The target was phosphoglycolate phosphatase from Aquificota.

Target sequence: MKAIIFDVDGVIVDVRESYHYAIKETAEFFLGQDVPVSVVKEIKFKKAINNDWDVTYEVIKEFGGEVEYSELVEKFTEIYEKLKYREKQLLSVEFFKELKSSGVPLGIVTGRPKGDLEFVLNRFNLRDFFDVTVDEDDVVDKNLRKPHPFPLHMCMESLGADMGIYVGDNNADREMVYFYRKIYGKPMKFVHFKRVVDIEVPADFETQSEEELKSFLLGEASRNLEGERVYLP

Starting nanobody, numbered sequentially rather than by an antibody scheme: QVQLVESGGGLVQAGGSLRLSCGASGTISRIDIMGWYRQASGKQRELVASISSSGSTLYADSVKGRFTISRDNAKNTVYLQMNSLKPEDTAVYYCKADELLRRGEIDYWGQGTQVTVSS

Structure prediction before any mutation:
């Protein structure tokens, strides 16, 4: 059975005015100097660091600073609570309605903590479209978090799927899909949604357009493994 | 296009250590993922450890805590430090490098180096 799995940040939700600025402002607080958001983006996306606290820590280190990780997390959380209302939806309710009507299971695998995921799902009325969600808190062993393929494995097993498509926006997403294929041995396509981040990431399909993404995913949903029957609602 | 040369294999007593290295040569723009696989006699090749160009690592459960993968991006060289070796680690160890493409990837494999752990 085929499933479609989504990242949240940079795919469903535009975080350029929230998480990216939370990283910048947290780093500036501990460093006492300006940090360009372009440096934040370079470290996060080119180094495939998925956790924004880890991105913030790396930024502080590259500027020659030091910080206790727990103090970093506390300050980041304080700042993000103010910035999270700037987040904008990238994929519409109608996009998910059309995908859901195809009968293919939908999932989420995200580096967001549970509370931050629930915030955007509730705010944008998206909760009911997803049969399974895997957030950062669902993966207790930190060594198994994205780009490790375990969260994707959890999601696929919970969906009862044996092949799928992961929609992401960065190198951590691509690396997770690569390792999923190699470790768990199941077919997985990586789709790069380039709506908000202009980086080159190898992918089976890429687009900047919600409409092109929808057309590709619906086309994939209509395809079956040879000899399998699909019952569409 | 890319050639991988492994070194560091050999015979070692149980509980001992070996360090494998694999250098990539040839004309390439980028090697994105490097790693080590092993194949014991009569078995399928299995992943041992992998490392991306950003330094993200992944280990087989059977080697966690005993083996450490590392990488020198400037030299396109990957290393596997193998400690607390067991007879079950006896295998041919293969270096692998992946150049990731827009669609799919190109895999490069080394010739393999024998590691034998005596009891």
């Amino acid at each position: 059975m085929k499933a479609i799995i989504f990242d949240v940040d940079g795919v469903i939700v535009d975080v350029r005015e929230s998480y990216h600025y939370a990283i910048k402002e947290t780093a500036e607080f501990f460093l006492g100097q300006d940090v360009p958001v372009s440096v934040v983006k370079e470290i996060k996306f080119k180094k495939a660091i998925n956790n924004d606290w880890d991105v913030t820590y790396e930024v502080i280190k590259e500027f020659g600073g030091e910080v206790e990780y727990s103090e970093l997390v506390e300050k980041f959380t304080e700042i993000y609570e103010k910035l999270k209302y700037r987040e904008k939806q990238l994929l519409s309710v109608e996009f998910f309605k059309e995908l859901k009507s195809s009968g293919v299971p939908l999932g989420i695998v995200t580096g967001r903590p549970k509370g931050d995921l629930e915030f955007v799902l509730n705010r944008f009325n998206l909760r009911d479209f997803f049969d399974v969600t895997v957030d950062e808190d669902d993966v207790v062993d930190k060594n198994l978090r994205k780009p490790h393929p375990f969260p994707l494995h959890m999601c696929m097993e919970s969906l009862g799927a044996d092949m799928g498509i992961y929609v992401g926006d960065n190198n951590a997403d691509r690396e997770m899909v690569y390792f999923y294929r190699k470790i768990y041995g199941k077919p997985m396509k990586f789709v790069h949604f380039k709506r908000v981040v202009d980086i080159e990431v190898p992918a089976d399909f890429e687009t900047q357009s919600e409409e092109e993404l929808k057309s590709f995913l619906l086309g994939e949903a209509s395809r079956n493994l040879e000899g399998e029957r699909v019952y569409l609602p | 296009q890319v050639q991988l040369v492994e070194s560091g294999g050999g015979l070692v007593q149980a509980g001992g250590s070996l360090r494998l290295s694999c250098g990539a040569s040839g004309t390439i723009s980028r090697i994105d993922i490097m790693g080590w696989y092993r194949q014991a006699s009569g078995k399928q090749r299995e992943l041992v450890a992998s490392i991306s160009s950003s330094g993200s690592t992944l280990y087989a459960d059977s080697v966690k805590g005993r083996f450490t993968i590392s990488r020198d991006n400037a030299k396109n060289t990957v290393y596997l430090q193998m400690n607390s070796l067991k007879p079950e680690d006896t295998a041919v160890y293969y270096c692998k490098a992946d150049e990731l493409l827009r669609r799919g990837e190109i895999d490069y494999w080394g010739q393999g180096t024998q590691v034998t752990v005596s009891s």

All structures and binding outcomes were computed, and none was checked by experiment.

## Variant 1: Arg102→Asn, Arg103→Gly

The variant with Arg102→Asn and Arg103→Gly in the binder's CDR3 was set against the starting design, and its predicted binding was far superior. The starting design could not be placed reliably on the target. In the variant, Asn102 hydrogen-bonded to the backbone of target Ala203, and Gly103 bonded to the same residue through its own backbone. Shedding two long, charged side chains probably let CDR3 approach this target loop, although neither swap was isolated. The variant became the reference, the design on which further swaps were made.

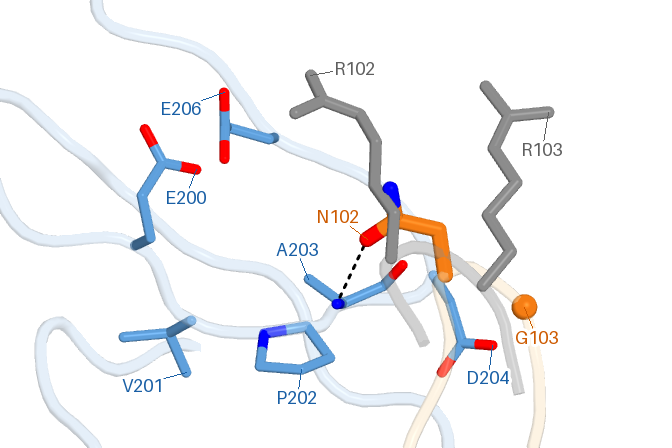
Arg102→Asn and Arg103→Gly near target Pro202, Ala203 and Asp204, with old side chains in gray, new ones in orange and target residues in blue. Dashes in these pictures mark polar contacts in a single prediction; only those that persist from model to model count as bonds in the text.

## Variant 2: Ser52→Lys

Ser52→Lys in CDR2 was predicted to make the binder far less potent than the reference. Ser52 had hydrogen-bonded to target Glu175, whereas the lysine variant had no dependable pose. Lysine complements glutamate in charge, but it may have been too long for a site suited to a short hydroxyl side chain. The reference was kept.

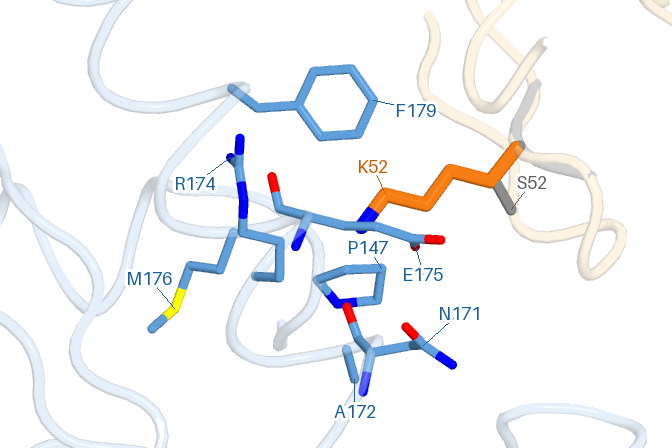
Ser52→Lys laid onto the earlier design's pose, near target Pro147, Glu175 and Phe179.

## Variant 3: Asp98→Val

Asp98→Val in CDR3 was a large gain for predicted binding. Asp98 had both hydrogen-bonded to and rested against target Tyr178. Val98 kept the packing, and binder Lys96 took up hydrogen bonding to the tyrosine. The binder's Leu101 backbone and Glu105 side chain also engaged target Arg174, the latter by a salt bridge. Binder Leu47 left target Ile183, and Lys96 no longer sat near the like charge of target Lys182. A nonpolar group probably suited the aromatic ring better than a carboxylate, which is costly to strip of water. This variant became the reference.

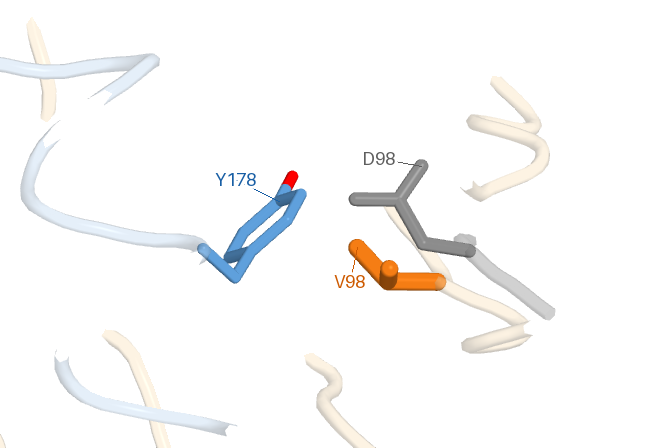
Asp98→Val beside target Tyr178.

## Variant 4: Ile33→Val, Ser56→Arg, Gly104→Pro

With Ile33→Val in CDR1, Ser56→Arg in CDR2 and Gly104→Pro in CDR3, modelled binding was far inferior to that of the reference. Ile33 had lain against target Glu175, Tyr178 and Phe179, Ser56 had grazed Lys47, Ala48 and Pro147, and the Gly104 backbone had hydrogen-bonded to Arg174. No reliable pose remained. Reduced packing, an arginine near target Lys47 or a stiffened CDR3 could each have contributed. None of the swaps was retained.

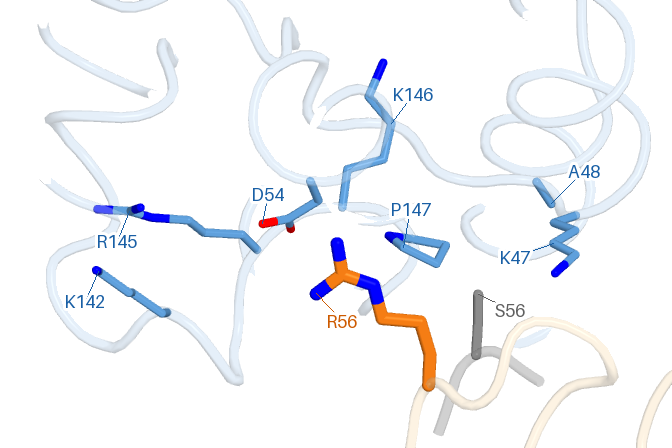
Ser56→Arg near target Lys47, Ala48 and Pro147.

## Variant 5: Asp32→Gly, Leu100→Trp, Asn102→Phe

Asp32→Gly in CDR1, with Leu100→Trp and Asn102→Phe in CDR3, was expected to leave the binder much less potent. Position 32 lost its marginal contact with target Glu175. Trp100 covered target Arg174, Tyr178 and Pro202, as leucine had, and also reached Glu175. Phe102 rested on Pro202 but gave up the hydrogen bond to Ala203. Binder Arg30 gained a salt bridge with target Glu200, while the Leu101 bond to Arg174 and the Glu105 contacts with Lys182 disappeared. Added aromatic surface apparently did not repay the lost polar contacts, and the reference stood.

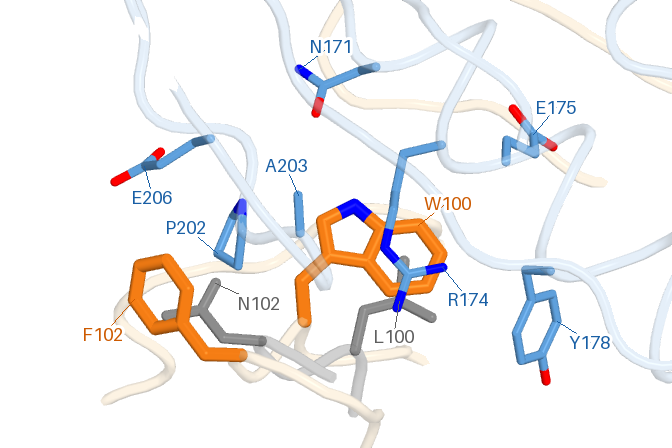
Leu100→Trp and Asn102→Phe near target Arg174, Tyr178, Pro202 and Ala203.

## Variant 6: Gly103→Arg, Asp107→Pro

The CDR3 pair Gly103→Arg and Asp107→Pro was a large loss for computed binding. Gly103 had made a main-chain hydrogen bond with target Ala203, and Asp107 had hydrogen-bonded to Tyr178 and formed a salt bridge with Lys182. Like the starting design, which also carried Arg103, the variant could not be positioned with confidence. Crowding at position 103 was plausible, but proline also removed a carboxylate and restricted the backbone. Both swaps were dropped.

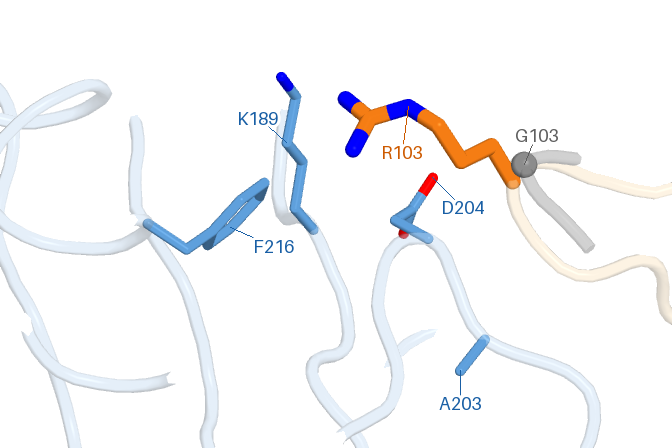
Gly103→Arg laid onto the earlier design's pose, near target Ala203 and Asp204.

## Variant 7: Arg30→Lys, Ser56→Gly, Leu101→Ile

A variant combining Arg30→Lys in CDR1, Ser56→Gly in CDR2 and Leu101→Ile in CDR3 showed predicted binding superior to that of the reference. Position 30 traded packing against target Pro202 for a light contact with Asn171, Gly56 brushed only Pro147, and Ile101 kept the backbone bond to Arg174.

The new contacts arose elsewhere in CDR2: Ser52 settled against target Glu175, Ser54 hydrogen-bonded to it, and Leu58 met Pro149. Binder Lys64 left target Asn143, and Glu105 lost its salt bridge with Arg174 and its packing against Lys182. A better seated CDR2 may have explained the gain, although no single swap could be credited. All three were carried into the new reference.

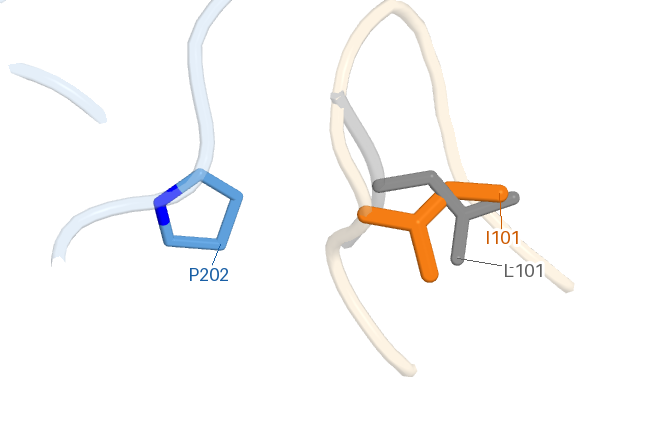
Leu101→Ile near target Pro202.

## Variant 8: Ser54→Thr

Ser54→Thr in CDR2 lowered the binder's predicted potency. Ser54 had hydrogen-bonded to target Glu175, whereas Thr54 leaned on target Lys47 instead. Binder Ser52 also lost its packing against Glu175, although Leu47 regained contact with target Ile183. Threonine retains a hydroxyl, but its extra methyl group may have disturbed the close fit around the glutamate. Serine was kept.

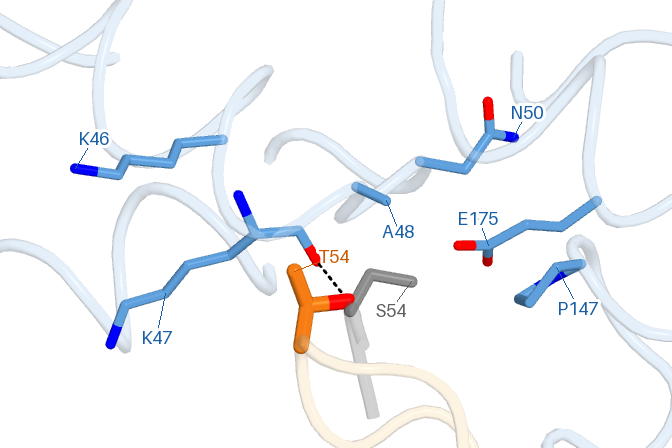
Ser54→Thr near target Lys47 and Glu175.

## Variant 9: Ser52→Arg

Ser52→Arg in CDR2 was a large loss for modelled binding. In place of serine's hydrogen bond to target Glu175, Arg52 formed a salt bridge with it, bonded to the Pro147 backbone and lay against Pro147, Glu175 and Phe179. However, binder Ser54 lost its bond to Glu175, and Leu58 lost contact with target Pro149 and Ile183. Together with the lysine result, this suggested that a long side chain here displaced the rest of CDR2, even when well paired itself. The reference was unchanged.

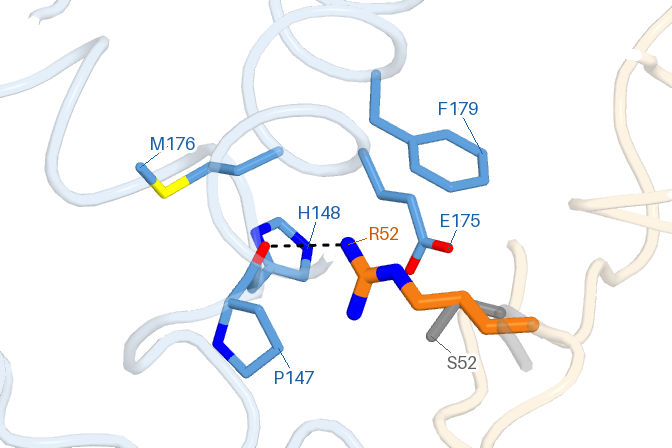
Ser52→Arg among target Pro147, Glu175 and Phe179.

## Variant 10: Lys30→His, Glu105→Tyr

When Lys30→His in CDR1 and Glu105→Tyr in CDR3 were set against the reference, computed binding was far inferior. Lys30 had only skimmed target Asn171, and His30 had no consistent partner. Glu105 had rested on target Tyr178 and formed salt bridges with Arg181 and Lys182. The binder now adopted a different pose, with Tyr105 against target Val139, Phe150 and Met154 and hydrogen-bonded to the backbones of Val140 and Asp141. Losing the acidic anchor may have released the original pose, although the swaps were not separated. Neither was kept.

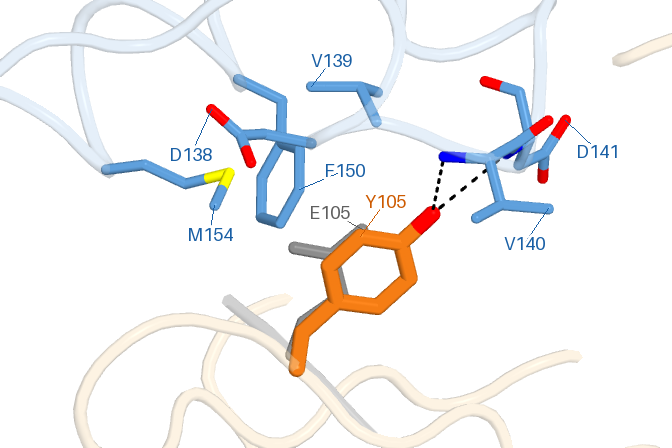
Glu105→Tyr near target Val139, Phe150 and Met154, with the old binder laid onto the new pose.

## Variant 11: Asn102→Ser, Gly104→Thr

Asn102→Ser and Gly104→Thr in CDR3 were predicted to render the binder less potent. Ser102 made only glancing contact with target Pro202 and Ala203, losing asparagine's hydrogen bond, while Thr104 preserved the backbone bond to Arg174. Binder Gly103 also let go of Ala203, and Leu58 of Pro149. Binder Glu105 gained packing and Asp107 a salt bridge with target Lys182, which apparently did not compensate. Serine may have been too short, or threonine may have reshaped the turn. The reference was retained.

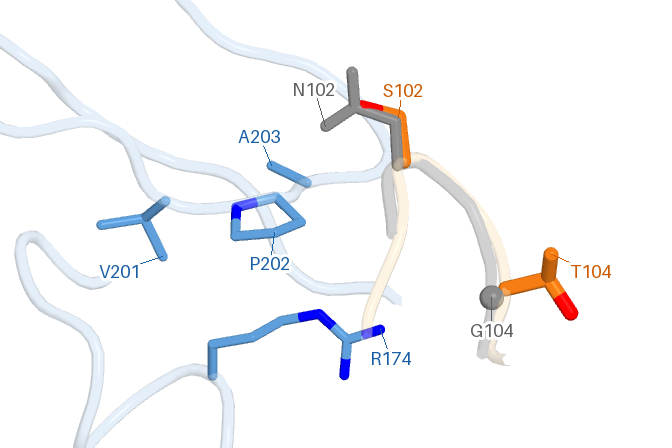
Asn102→Ser and Gly104→Thr near target Arg174, Pro202 and Ala203.

## Variant 12: Val98→Asp

Val98→Asp, restoring the starting CDR3 residue, was a large loss for predicted binding. Asp98 touched target Tyr178 as valine had and added a hydrogen bond to it, but binder Lys96 lost its own bond to that tyrosine. This mirrored variant 3 and supported the inference that a nonpolar residue suited position 98, with Lys96 as the polar partner. Valine stayed.

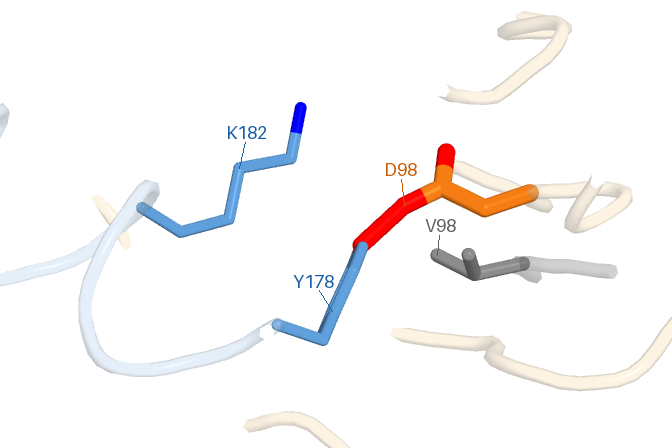
Val98→Asp near target Tyr178 and Lys182.

## Variant 13: Ser54→Arg, Val98→Glu

The variant with Ser54→Arg in CDR2 and Val98→Glu in CDR3 was modelled as binding far more weakly than the reference. Arg54 replaced serine's hydrogen bond to target Glu175 with a salt bridge and contacted Ala48 and Asn171. Glu98 kept the packing against target Tyr178, hydrogen-bonded to it and paired with Lys182. Yet binder Ser52 lost its packing against Glu175, and Lys96 its bond to Tyr178. These losses echoed those seen with Thr54 and Asp98, so both swaps may have contributed despite their salt bridges. Neither was adopted.

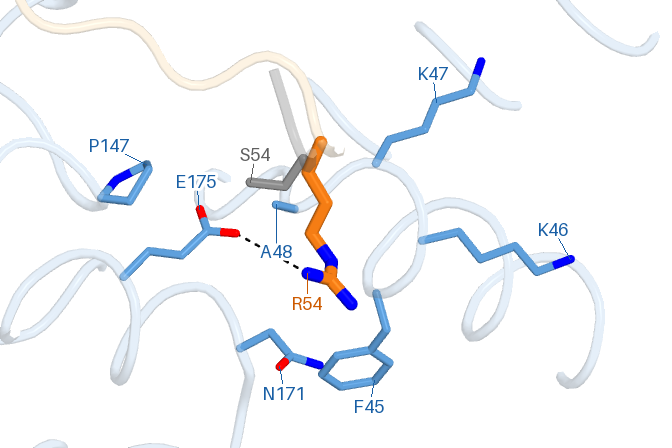
Ser54→Arg near target Ala48, Asn171 and Glu175.

## Variant 14: Lys30→Ile, Val98→Asp

Lys30→Ile in CDR1 with Val98→Asp in CDR3 was expected to reduce potency sharply. Lys30 had lightly touched target Asn171 and Val98 had lain against Tyr178, but the variant yielded no trustworthy pose. Asp98 alone had been strongly unfavorable while retaining a pose, so Ile30 may have added to the damage. The sparse contact at position 30 did not explain how. The reference stood.

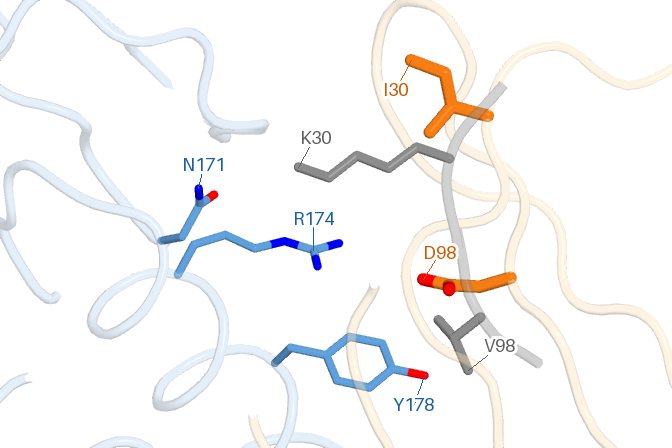
Val98→Asp and Lys30→Ile near target Asn171, Arg174 and Tyr178.

## Variant 15: Ile33→Ala

Ile33→Ala in CDR1 was a loss for computed binding. Ile33 had spanned target Tyr178 and Phe179, whereas Ala33 reached only Phe179. Binder Ser52 and Ser54 both lost their hydrogen bonds to target Glu175, although the Ser53 backbone gained one. Isoleucine's bulk probably both covered the aromatic pair and helped hold CDR2 in register. Isoleucine was kept.

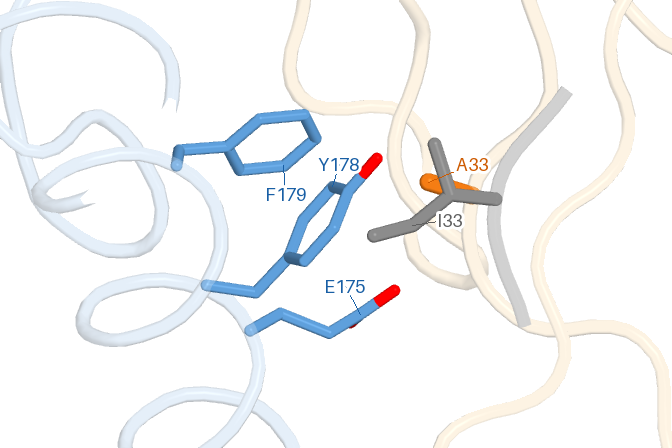
Ile33→Ala near target Glu175, Tyr178 and Phe179.

## Variant 16: Ser52→Thr, Leu100→Asn

With Ser52→Thr in CDR2 and Leu100→Asn in CDR3, predicted binding was far inferior to that of the reference. Ser52 had hydrogen-bonded snugly to target Glu175, and Leu100 had covered Arg174 and Tyr178. The variant could not be placed reliably. Threonine may have crowded position 52, or asparagine may have removed needed nonpolar surface. Neither swap was carried forward.

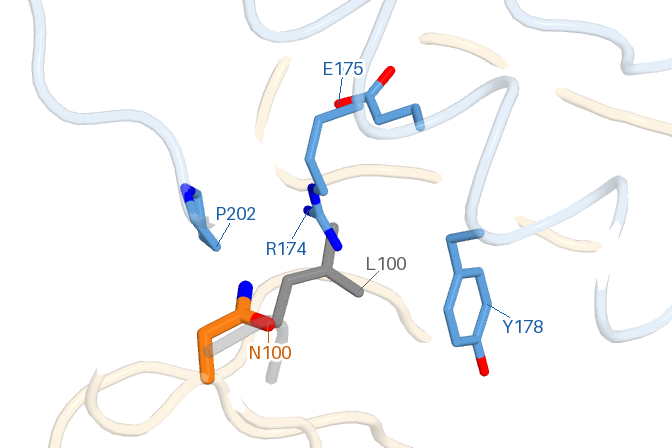
Leu100→Asn near target Arg174, Tyr178 and Pro202.

## Final design

Variant 7 was the best design overall, with a confidently modelled interface and predicted binding far better than that of the start. It carried Arg30→Lys, Ser56→Gly, Asp98→Val, Leu101→Ile, Arg102→Asn and Arg103→Gly.

Final sequence: QVQLVESGGGLVQAGGSLRLSCGASGTISKIDIMGWYRQASGKQRELVASISSSGGTLYADSVKGRFTISRDNAKNTVYLQMNSLKPEDTAVYYCKAVELINGGEIDYWGQGTQVTVSS

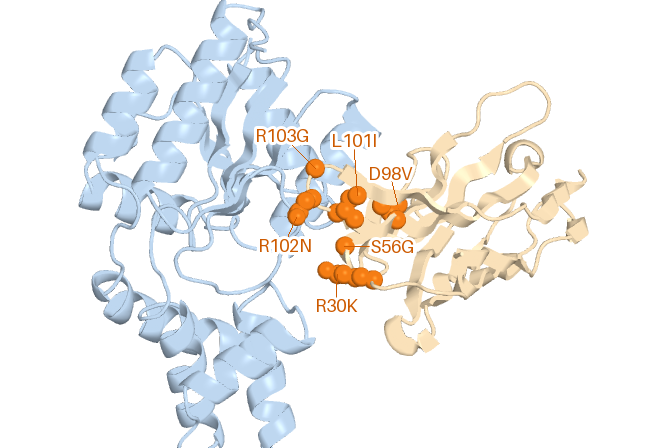
The final complex, with the target in pale blue, the binder in pale orange and side chains that differ from the start as orange spheres.

## What the predictions favored

The predictions favored nonpolar cover for the target's helical Tyr178 and Phe179. Binder Ile33 spanned both rings, Val98 and Leu100 lay against Tyr178, and Ser50 and Leu58 met Phe179, with Leu58 extending to target His148, Pro149 and Ile183. Binder Lys96 supplied a hydrogen bond to Tyr178.

Around this core, they favored small hydroxyl side chains at binder positions 52 and 54 for target Glu175, and an acidic residue at 105 for target Arg181 and Lys182. A compact CDR3 turn let the Ile101 and Gly104 backbones bond to target Arg174, and Asn102 and Gly103 to the Ala203 backbone. The support for positions 100 to 105 came only from combined swaps.

The clearest things to avoid were an acid at binder position 98, long basic residues at 52, even a modest enlargement at 54 and truncation to alanine at 33. A new salt bridge or hydrogen bond did not improve predicted binding when it came at the cost of these neighboring contacts.